A methionine, its flexible sulfur-bearing side chain set among histidines and other methionines, is the signature residue of this site on PCu(A)C, a bacterial copper chaperone. The binder is a minibinder of 67 residues. Nothing here has been measured: structures and effects on binding alike are a model's predictions.

Target sequence: MKRRWMMVLLAAALTGAAAQATAEQAPMGVSLERPWARASIGTSRPAAAYLTIINRGLEPARLVDITTPLAGRAEVHLTVKTDNVMRMEQVERLDVPPGGRVVFEPGGLHIMLLDLRQPLTKGGTLPLTLRFSGGGSIDASVPVFGPGARGPDR

Starting binder: EDFDEDKIEEHAEILKDFYKDNGGDITEEEIFEYLMIGKGPDFVIRKEDFPETVLERILEKVEELLQ

Predicted structure:
């Protein structure tokens, strides 16, 4: 009656430990710094979030998608200001050069959150997922500050 | 539309919290950005088509609401 292999049960346990490895990984050498968002005005107006993307890798990193459970859409926009014109342009793809960085800040690049499903409240958090063309992604828990905030330190 | 007199007070009521959160300081550029975000993507403002008096009136009303 000893024809059963006890190793099969041990292999199942090891398989369980291997299943804890996630498929979602940051692109090699890419990280985020200083994430922050302004509190929204209810859900009727868009909200904005900011961060810095740093690429210490040897290859360009291309941001191709941003998602959050708190909004219907999240898009990269650039505020363009000249002497006579102000506009917002959607940036459909954003390249971070090797060894470079891209800064999101008021008056420049921002993540515009459209069709908010709930308000962003001061002291809360905004979960974001940034996806890159190589299949890597980065999850961020973005702290929400006051509606007039100028950064995470002010 | 957003520059109507009725809208001046609405904008000022919203922006007074920005002003207060920043120690009683809000710039013309910050008022512009608030208006741009409120319009959503693909919005374009020509500075010559945006009455400068509207920005001044918003800021004056903000300061009045905080007195």
């Amino acid at each position: 009656m000893k024809r059963r292999w006890m190793m099969v049960l041990l292999a199942a346990a090891l398989t369980g430990a291997a299943a804890q490895a996630t498929a979602e990984q940051a692109p090699m050498g890419v990280s985020l710094e200083r994430p922050w968002a302004r509190a929204s005005i209810g859900t009727s107006r868009p909200a904005a979030a900011y961060l810095t993307i740093i690429n210490r890798g040897l290859e360009p990193a291309r941001l191709v998608d941003i998602t959050t459970p708190l909004a219907g859409r999240a898009e990269v926009h650039l505020t363009v200001k000249t002497d006579n014109v102000m506009r917002m342009e959607q940036v459909e793809r954003l390249d971070v050069p090797p060894g470079g960085r891209v800064v999101f800040e008021p008056g420049g690049l921002h993540i515009m959150l459209l069709d908010l499903r709930q308000p962003l409240t001061k002291g809360g958090t905004l979960p974001l997922t940034l996806r890159f063309s190589g299949g890597g992604s980065i999850d961020a828990s973005v702290p929400v500050f006051g509606p007039g905030a100028r950064g995470p330190d002010r | 539309e957003d520059f109507d007199e009725d809208k001046i007070e609405e904008h000022a009521e919203i922006l007074k919290d920005f002003y207060k959160d920043n120690g009683g300081d809000i710039t013309e550029e910050e008022i512009f950005e608030y208006l741009m975000i409120g319009k959503g993507p693909d919005f374009v403002i020509r500075k010559e088509d945006f009455p400068e008096t509207v920005l001044e009136r918003i800021l004056e009303k903000v300061e009045e609401l905080l007195q």

The starting design is the first running best, and the model cannot place it reliably on the target. All substitutions are made in the binder.

## Round 1: Two helices and a loop

D17Y, E29M, F32R and I45K: no real change in predicted binding. The first two helices each lose an acid, while two hydrophobic residues, in helix 2 and a loop, become basic. This sizeable shift toward positive charge leaves the binder's position as uncertain as before, and the starting design stays.

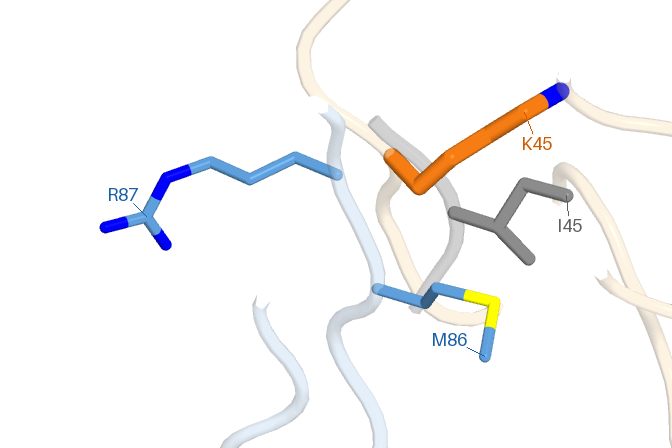
Binder substitution I45K near target M86 and R87, with the old side chain gray, the new one orange and target residues blue. Dashes in these pictures mark polar contacts in a single prediction; the discussion ignores those that don't recur across predictions.

## Round 2: Histidine in helix 1

Bottom line on F18H: poorer predicted binding. Histidine keeps an aromatic ring but makes it smaller and more polar. Neither version has a dependable placement on the target, so contacts cannot explain the loss. F18 is retained.

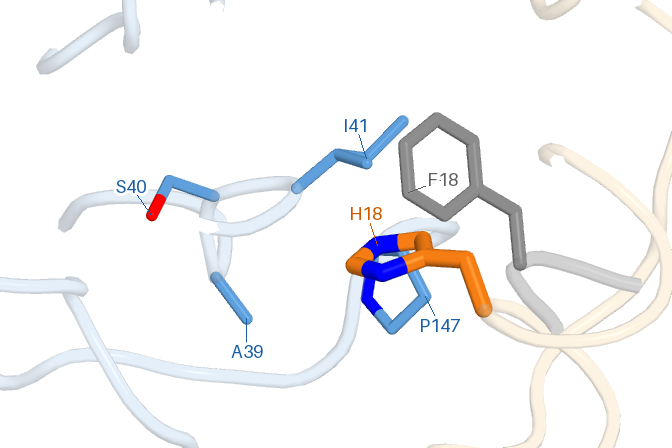
F18H with target A39, S40, I41 and P147, the old binder laid onto the new pose.

## Round 3: Histidine in helix 2

Binding to the target under E30H is predicted to be impaired. A flexible, negatively charged side chain gives way to a mostly neutral ring. With no settled interface, this round alone cannot separate charge from shape. The substitution is dropped.

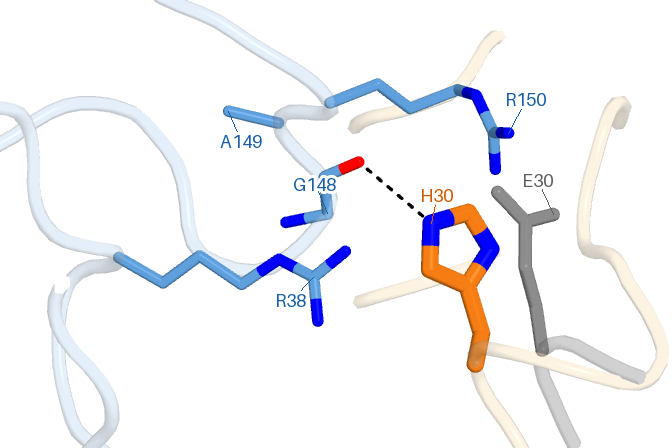
E30H with target R38, G148, A149 and R150.

## Round 4: Aliphatic side chains

In the presence of I14V, F18L, T27I and P41L, modelled binding appears diminished. Two hydrophobic side chains in helix 1 shrink, and two loop positions become greasier, one losing the backbone restraint of proline. No single change can be blamed, and none is kept.

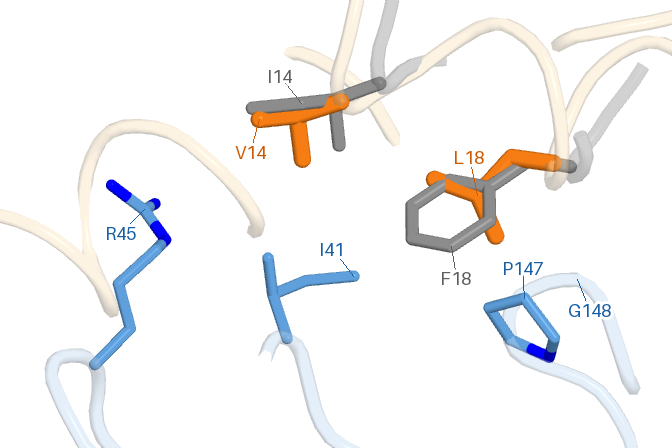
F18L and I14V with target I41, R45, P147 and G148.

## Round 5: Isoleucine at position 30

E30I: essentially no change in computed binding. Like histidine, isoleucine removes the negative charge from this helix 2 position, so charge loss alone seems unlikely to explain round 3. The binder's placement remains unresolved, and E30 stays.

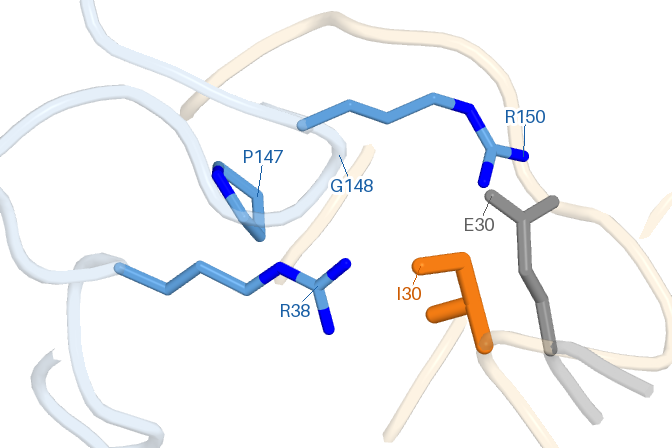
E30I with target R38, P147, G148 and R150.

## Round 6: Helix 2 and the following loop

Bottom line on E30D, F32M, I37Y and P41Y: predicted binding is about the same. In helix 2, an acid shortens, a ring becomes a flexible chain and isoleucine becomes tyrosine; a second tyrosine enters the loop. No defined interface emerges, and the running best is unchanged.

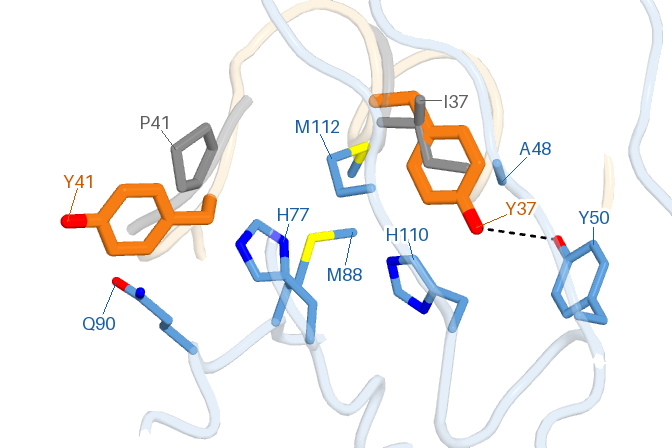
I37Y and P41Y with target residues including Y50, H77, M88, H110 and M112.

## Round 7: Four hydrophobic positions

Binding under M36D, F43V, V44E and I45W is expected to be impaired. Acids replace hydrophobic residues in helix 2 and the next loop, where one ring is removed and a larger one added. Acids are costly to bury, but there are no trustworthy contacts to test that explanation. The set is discarded.

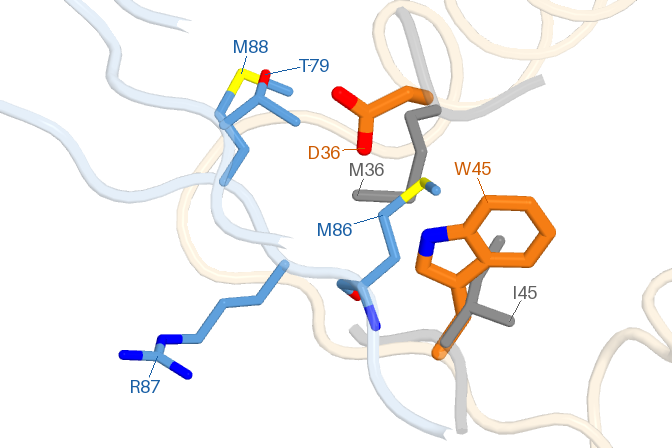
I45W and M36D with target T79, M86, R87 and M88.

## Round 8: A shorter acid

In the presence of E10D, predicted binding appears unaffected. Aspartate keeps the negative charge in helix 1 while holding it one methylene closer to the backbone. Neither form docks convincingly, and E10 remains.

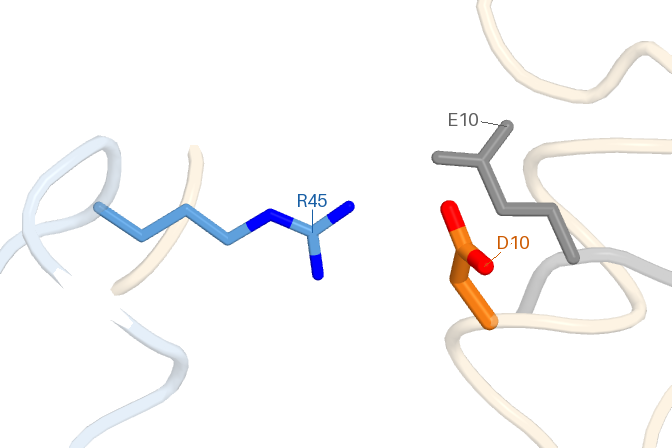
E10D with target R45.

## Round 9: Loop charges

D25S, P41R, V44A and R46E: no appreciable change in modelled binding. The loops lose an acid and a base, regain both at other positions, and have a valine trimmed. Net charge is conserved, the pose remains uncertain, and nothing is carried forward.

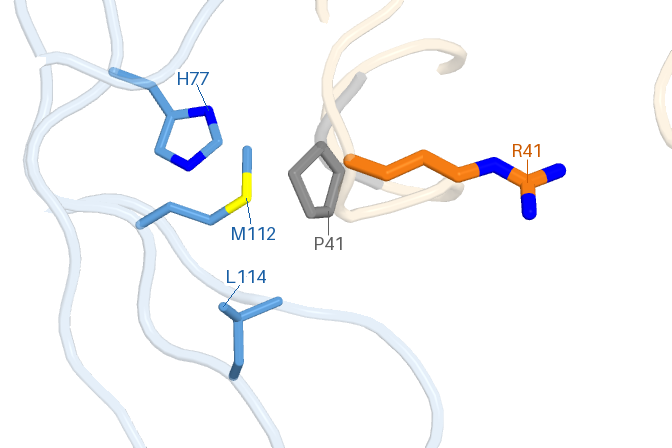
P41R with target H77, M112 and L114.

## Round 10: Glutamine in a loop

Bottom line on T27Q: binding is predicted to be unaffected. Threonine had no assignable contact, whereas the longer glutamine just grazes target R150. So marginal a contact presumably adds little, and T27 stays.

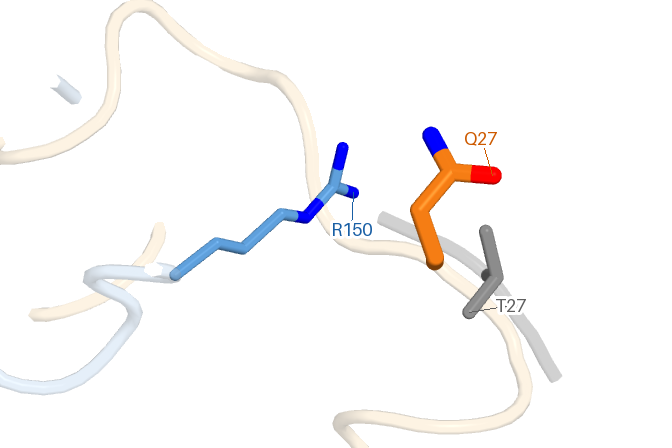
T27Q with target R150.

## Round 11: Valine at position 32

Binding under F32V is preserved in the model. Helix 2 trades a large ring for a small branched side chain that generally suits helices less well. No reliable contacts show why this is tolerated. The running best keeps F32.

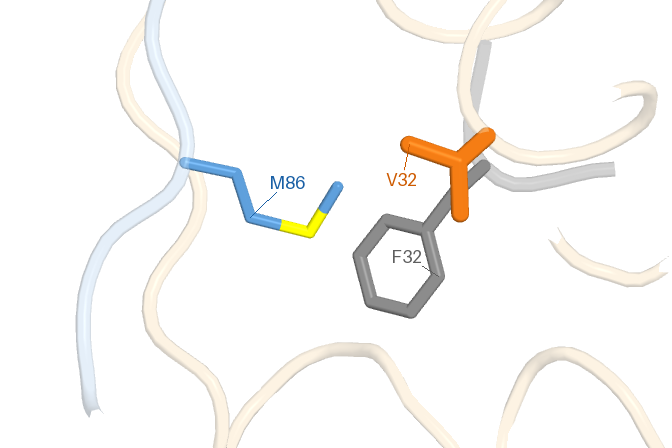
F32V with target M86.

## Round 12: Redistributing polarity

In the presence of D17M, F18Y, F32S and I45V, computed binding appears unaffected. Helix 1 loses a charge and gains a hydroxyl, helix 2 exchanges a ring for serine, and a loop residue shortens. The binder still finds no definite position, and the set is left behind.

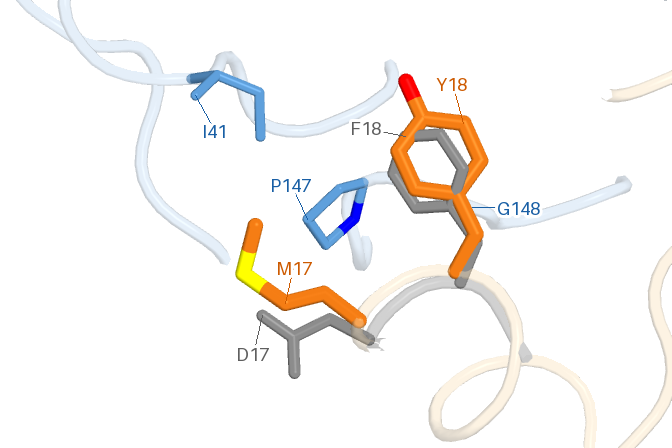
F18Y and D17M with target I41, P147 and G148.

## Round 13: Glycine in helix 3

T53G: predicted binding stays much the same. Glycine removes the side chain and tends to loosen a helix. No contact could be assigned to threonine, and glycine makes no lasting one, which suggests a position outside the interface. T53 is kept.

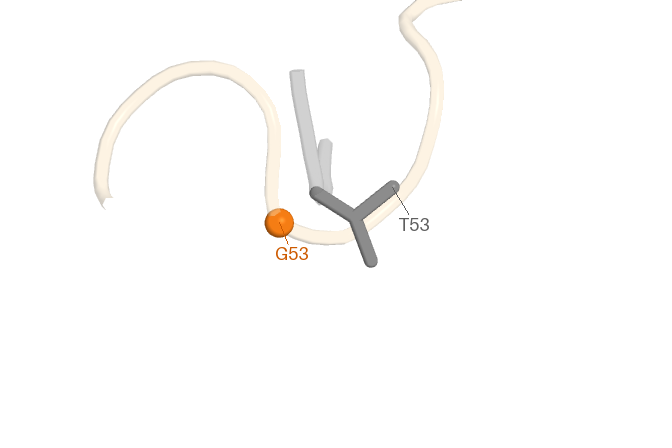
T53G, with no target residue close enough to be drawn.

## Round 14: Methionine at position 33

Bottom line on E33M: poorer computed binding. Methionine has roughly the reach of glutamate but cannot form a salt bridge. The carboxylate may therefore matter at this helix 2 position, although neither design is placed well enough to identify a partner. E33 stays.

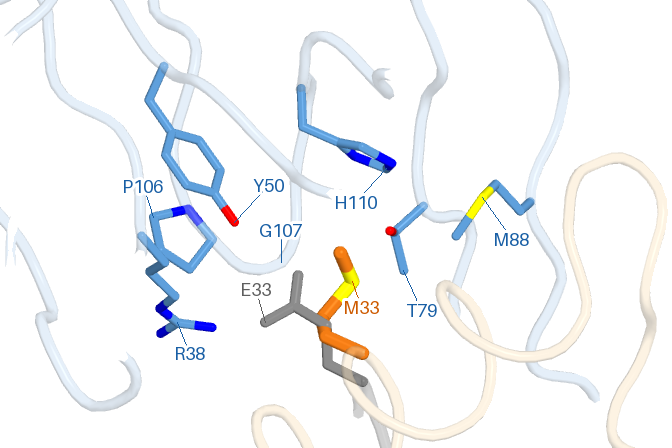
E33M with target residues including R38, Y50, P106 and H110.

## Round 15: Tyrosine, proline and two amides

Binding under F18Y, D25N, E33P and K47N is predicted to be impaired. Helix 1 gains a hydroxyl and two loop charges become neutral amides. Proline removes the same acid as in round 14 and may also distort helix 2, making it a plausible but unproven cause. All four are dropped.

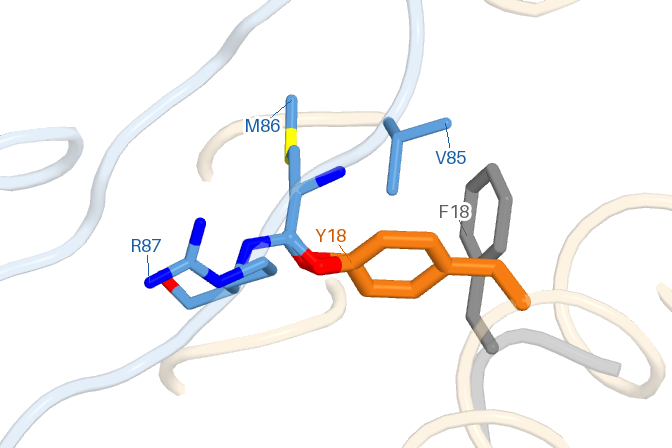
F18Y with target V85, M86 and R87, the old binder laid onto the new pose.

## Round 16: Fewer acids, shorter branches

In the presence of E30Y, I37V, D42N and V44A, modelled binding appears diminished. Helix 2 and the following loop each lose an acid and some hydrophobic bulk. Both rings tried at position 30 accompany losses, unlike isoleucine and aspartate, so shape may matter there. Contacts cannot confirm this, and the starting design remains the running best.

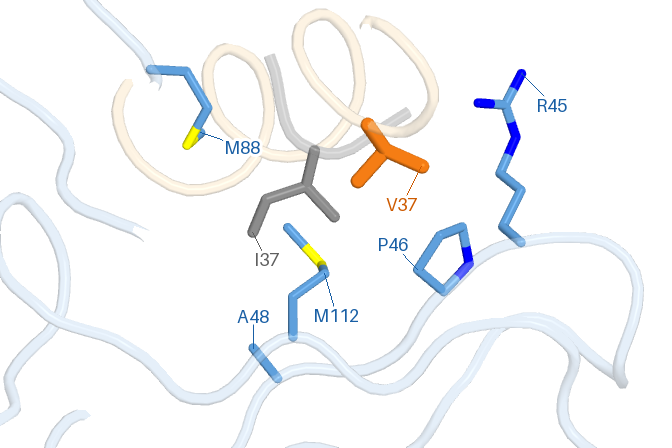
I37V with target R45, P46, A48, M88 and M112.

## Round 17: Threonine at position 18

F18T: a better binder, by prediction. Where the phenylalanine design had no dependable pose, T18 in helix 1 rests against target G148 and hydrogen-bonds to its backbone.

Glycine has no side chain to shield its peptide groups, so a small hydroxyl-bearing residue can approach closely and make a bond that phenylalanine cannot. This plausibly helps seat helix 1 against the target loop. The mechanism is an inference, but the gain belongs to this one substitution. F18T is carried forward as the new running best.

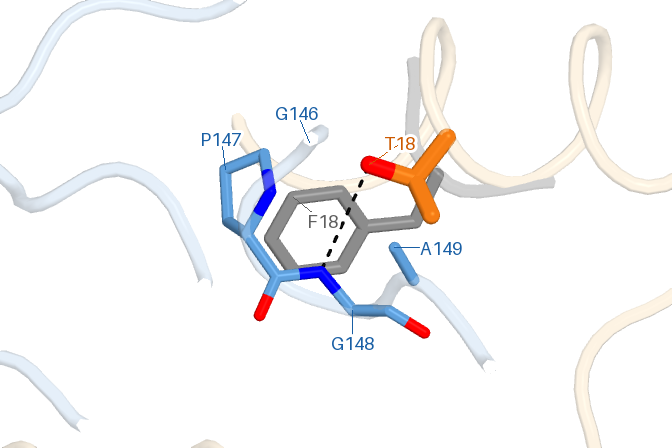
F18T with target G146, P147, G148 and A149, the old binder laid onto the new pose.

## Round 18: Positions 18, 38, 45 and 47

Bottom line on T18Y, G38K, I45V and K47I: greatly improved predicted binding. In helix 2, G38 only brushed target R45 and P46. K38 lies against target I41 and hydrogen-bonds to the backbone of target P46. Lysine seems well suited here, offering both a hydrocarbon stem and a hydrogen-bond donor.

In helix 1, Y18 still meets target G148 but lacks the hydrogen bond that threonine made, so that bond is evidently dispensable in this combination. In the binder's loop, V45 retains the backbone-to-backbone hydrogen bond with target M86 while losing isoleucine's packing against it. I47 keeps both the backbone bond and the packing that lysine had with target N84.

Unchanged residues also shift partners. Binder I14 leaves target I41 and P147 for target R45. Binder D17 and D21 now lie against target P147, and D21 gives up a salt bridge to target K122. Helix 1 appears to have resettled, and no one substitution can claim the gain. All four are kept.

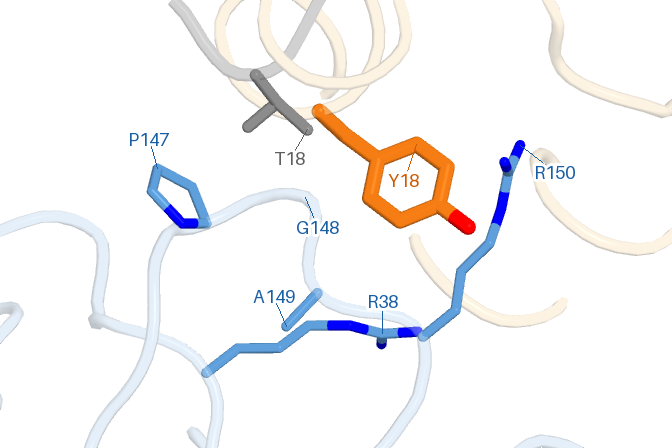
T18Y with target R38, P147, G148, A149 and R150, the old binder laid onto the new pose.

## The resulting design

The best design overall comes from round 18. It differs from the start by F18Y, G38K, I45V and K47I, is predicted to bind far better, and has a confidently modelled interface.

Final sequence: EDFDEDKIEEHAEILKDYYKDNGGDITEEEIFEYLMIKKGPDFVVRIEDFPETVLERILEKVEELLQ

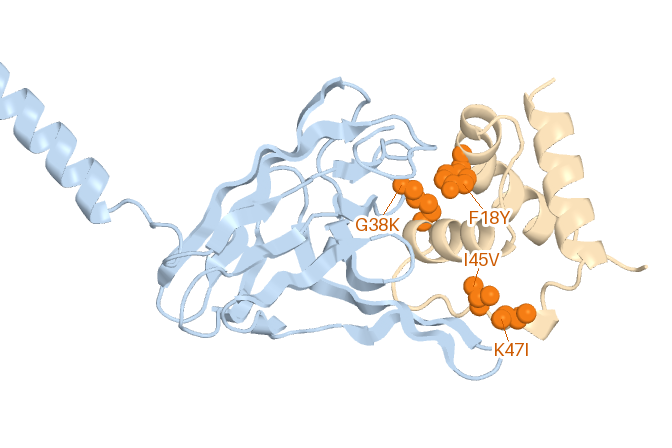
The whole final complex, with the target pale blue, the binder pale orange and side chains that differ from the start as orange spheres.

## What this target wants

The predictions favor hydrophobic side chains on helix 2 facing the target's methionine-rich strands. Binder M36 covers target T79, M86, R87 and M88, while binder I37 nestles among target A47, A48, M88, H110 and M112. In the adjoining loop, binder P41 meets target H77 and L114. None of these three was varied alone, so their importance is inferred from the structure. Binder F32 touches target M86, although valine was tolerated there in the starting design.

Acids are favored opposite the target's arginines. Binder E33 forms a salt bridge with target R38 and a hydrogen bond to target Y50, which may explain the cost of methionine there. Binder E10 pairs with target R45, and binder E30 with target R150. These two seem less exacting, since the starting design tolerated E10D and E30I.

Exposed target backbone supplies much of the rest. Binder D21 and N22 hydrogen-bond to the backbone of target G148, and binder K38 to that of target P46. At binder position 18, the predictions favor threonine as a single change, or tyrosine together with K38, V45 and I47; tyrosine brought no gain in two other combinations. Binder positions 45 and 47 pair backbone to backbone with target M86 and N84, bonds that valine and isoleucine preserve.

The predictions argue against histidine at binder position 18 or 30 and against removing the acid at 33. More tentatively, because the evidence comes from grouped substitutions, they disfavor tyrosine at 30, proline within helix 2, and acids in place of the hydrophobic residues at 36 and 44.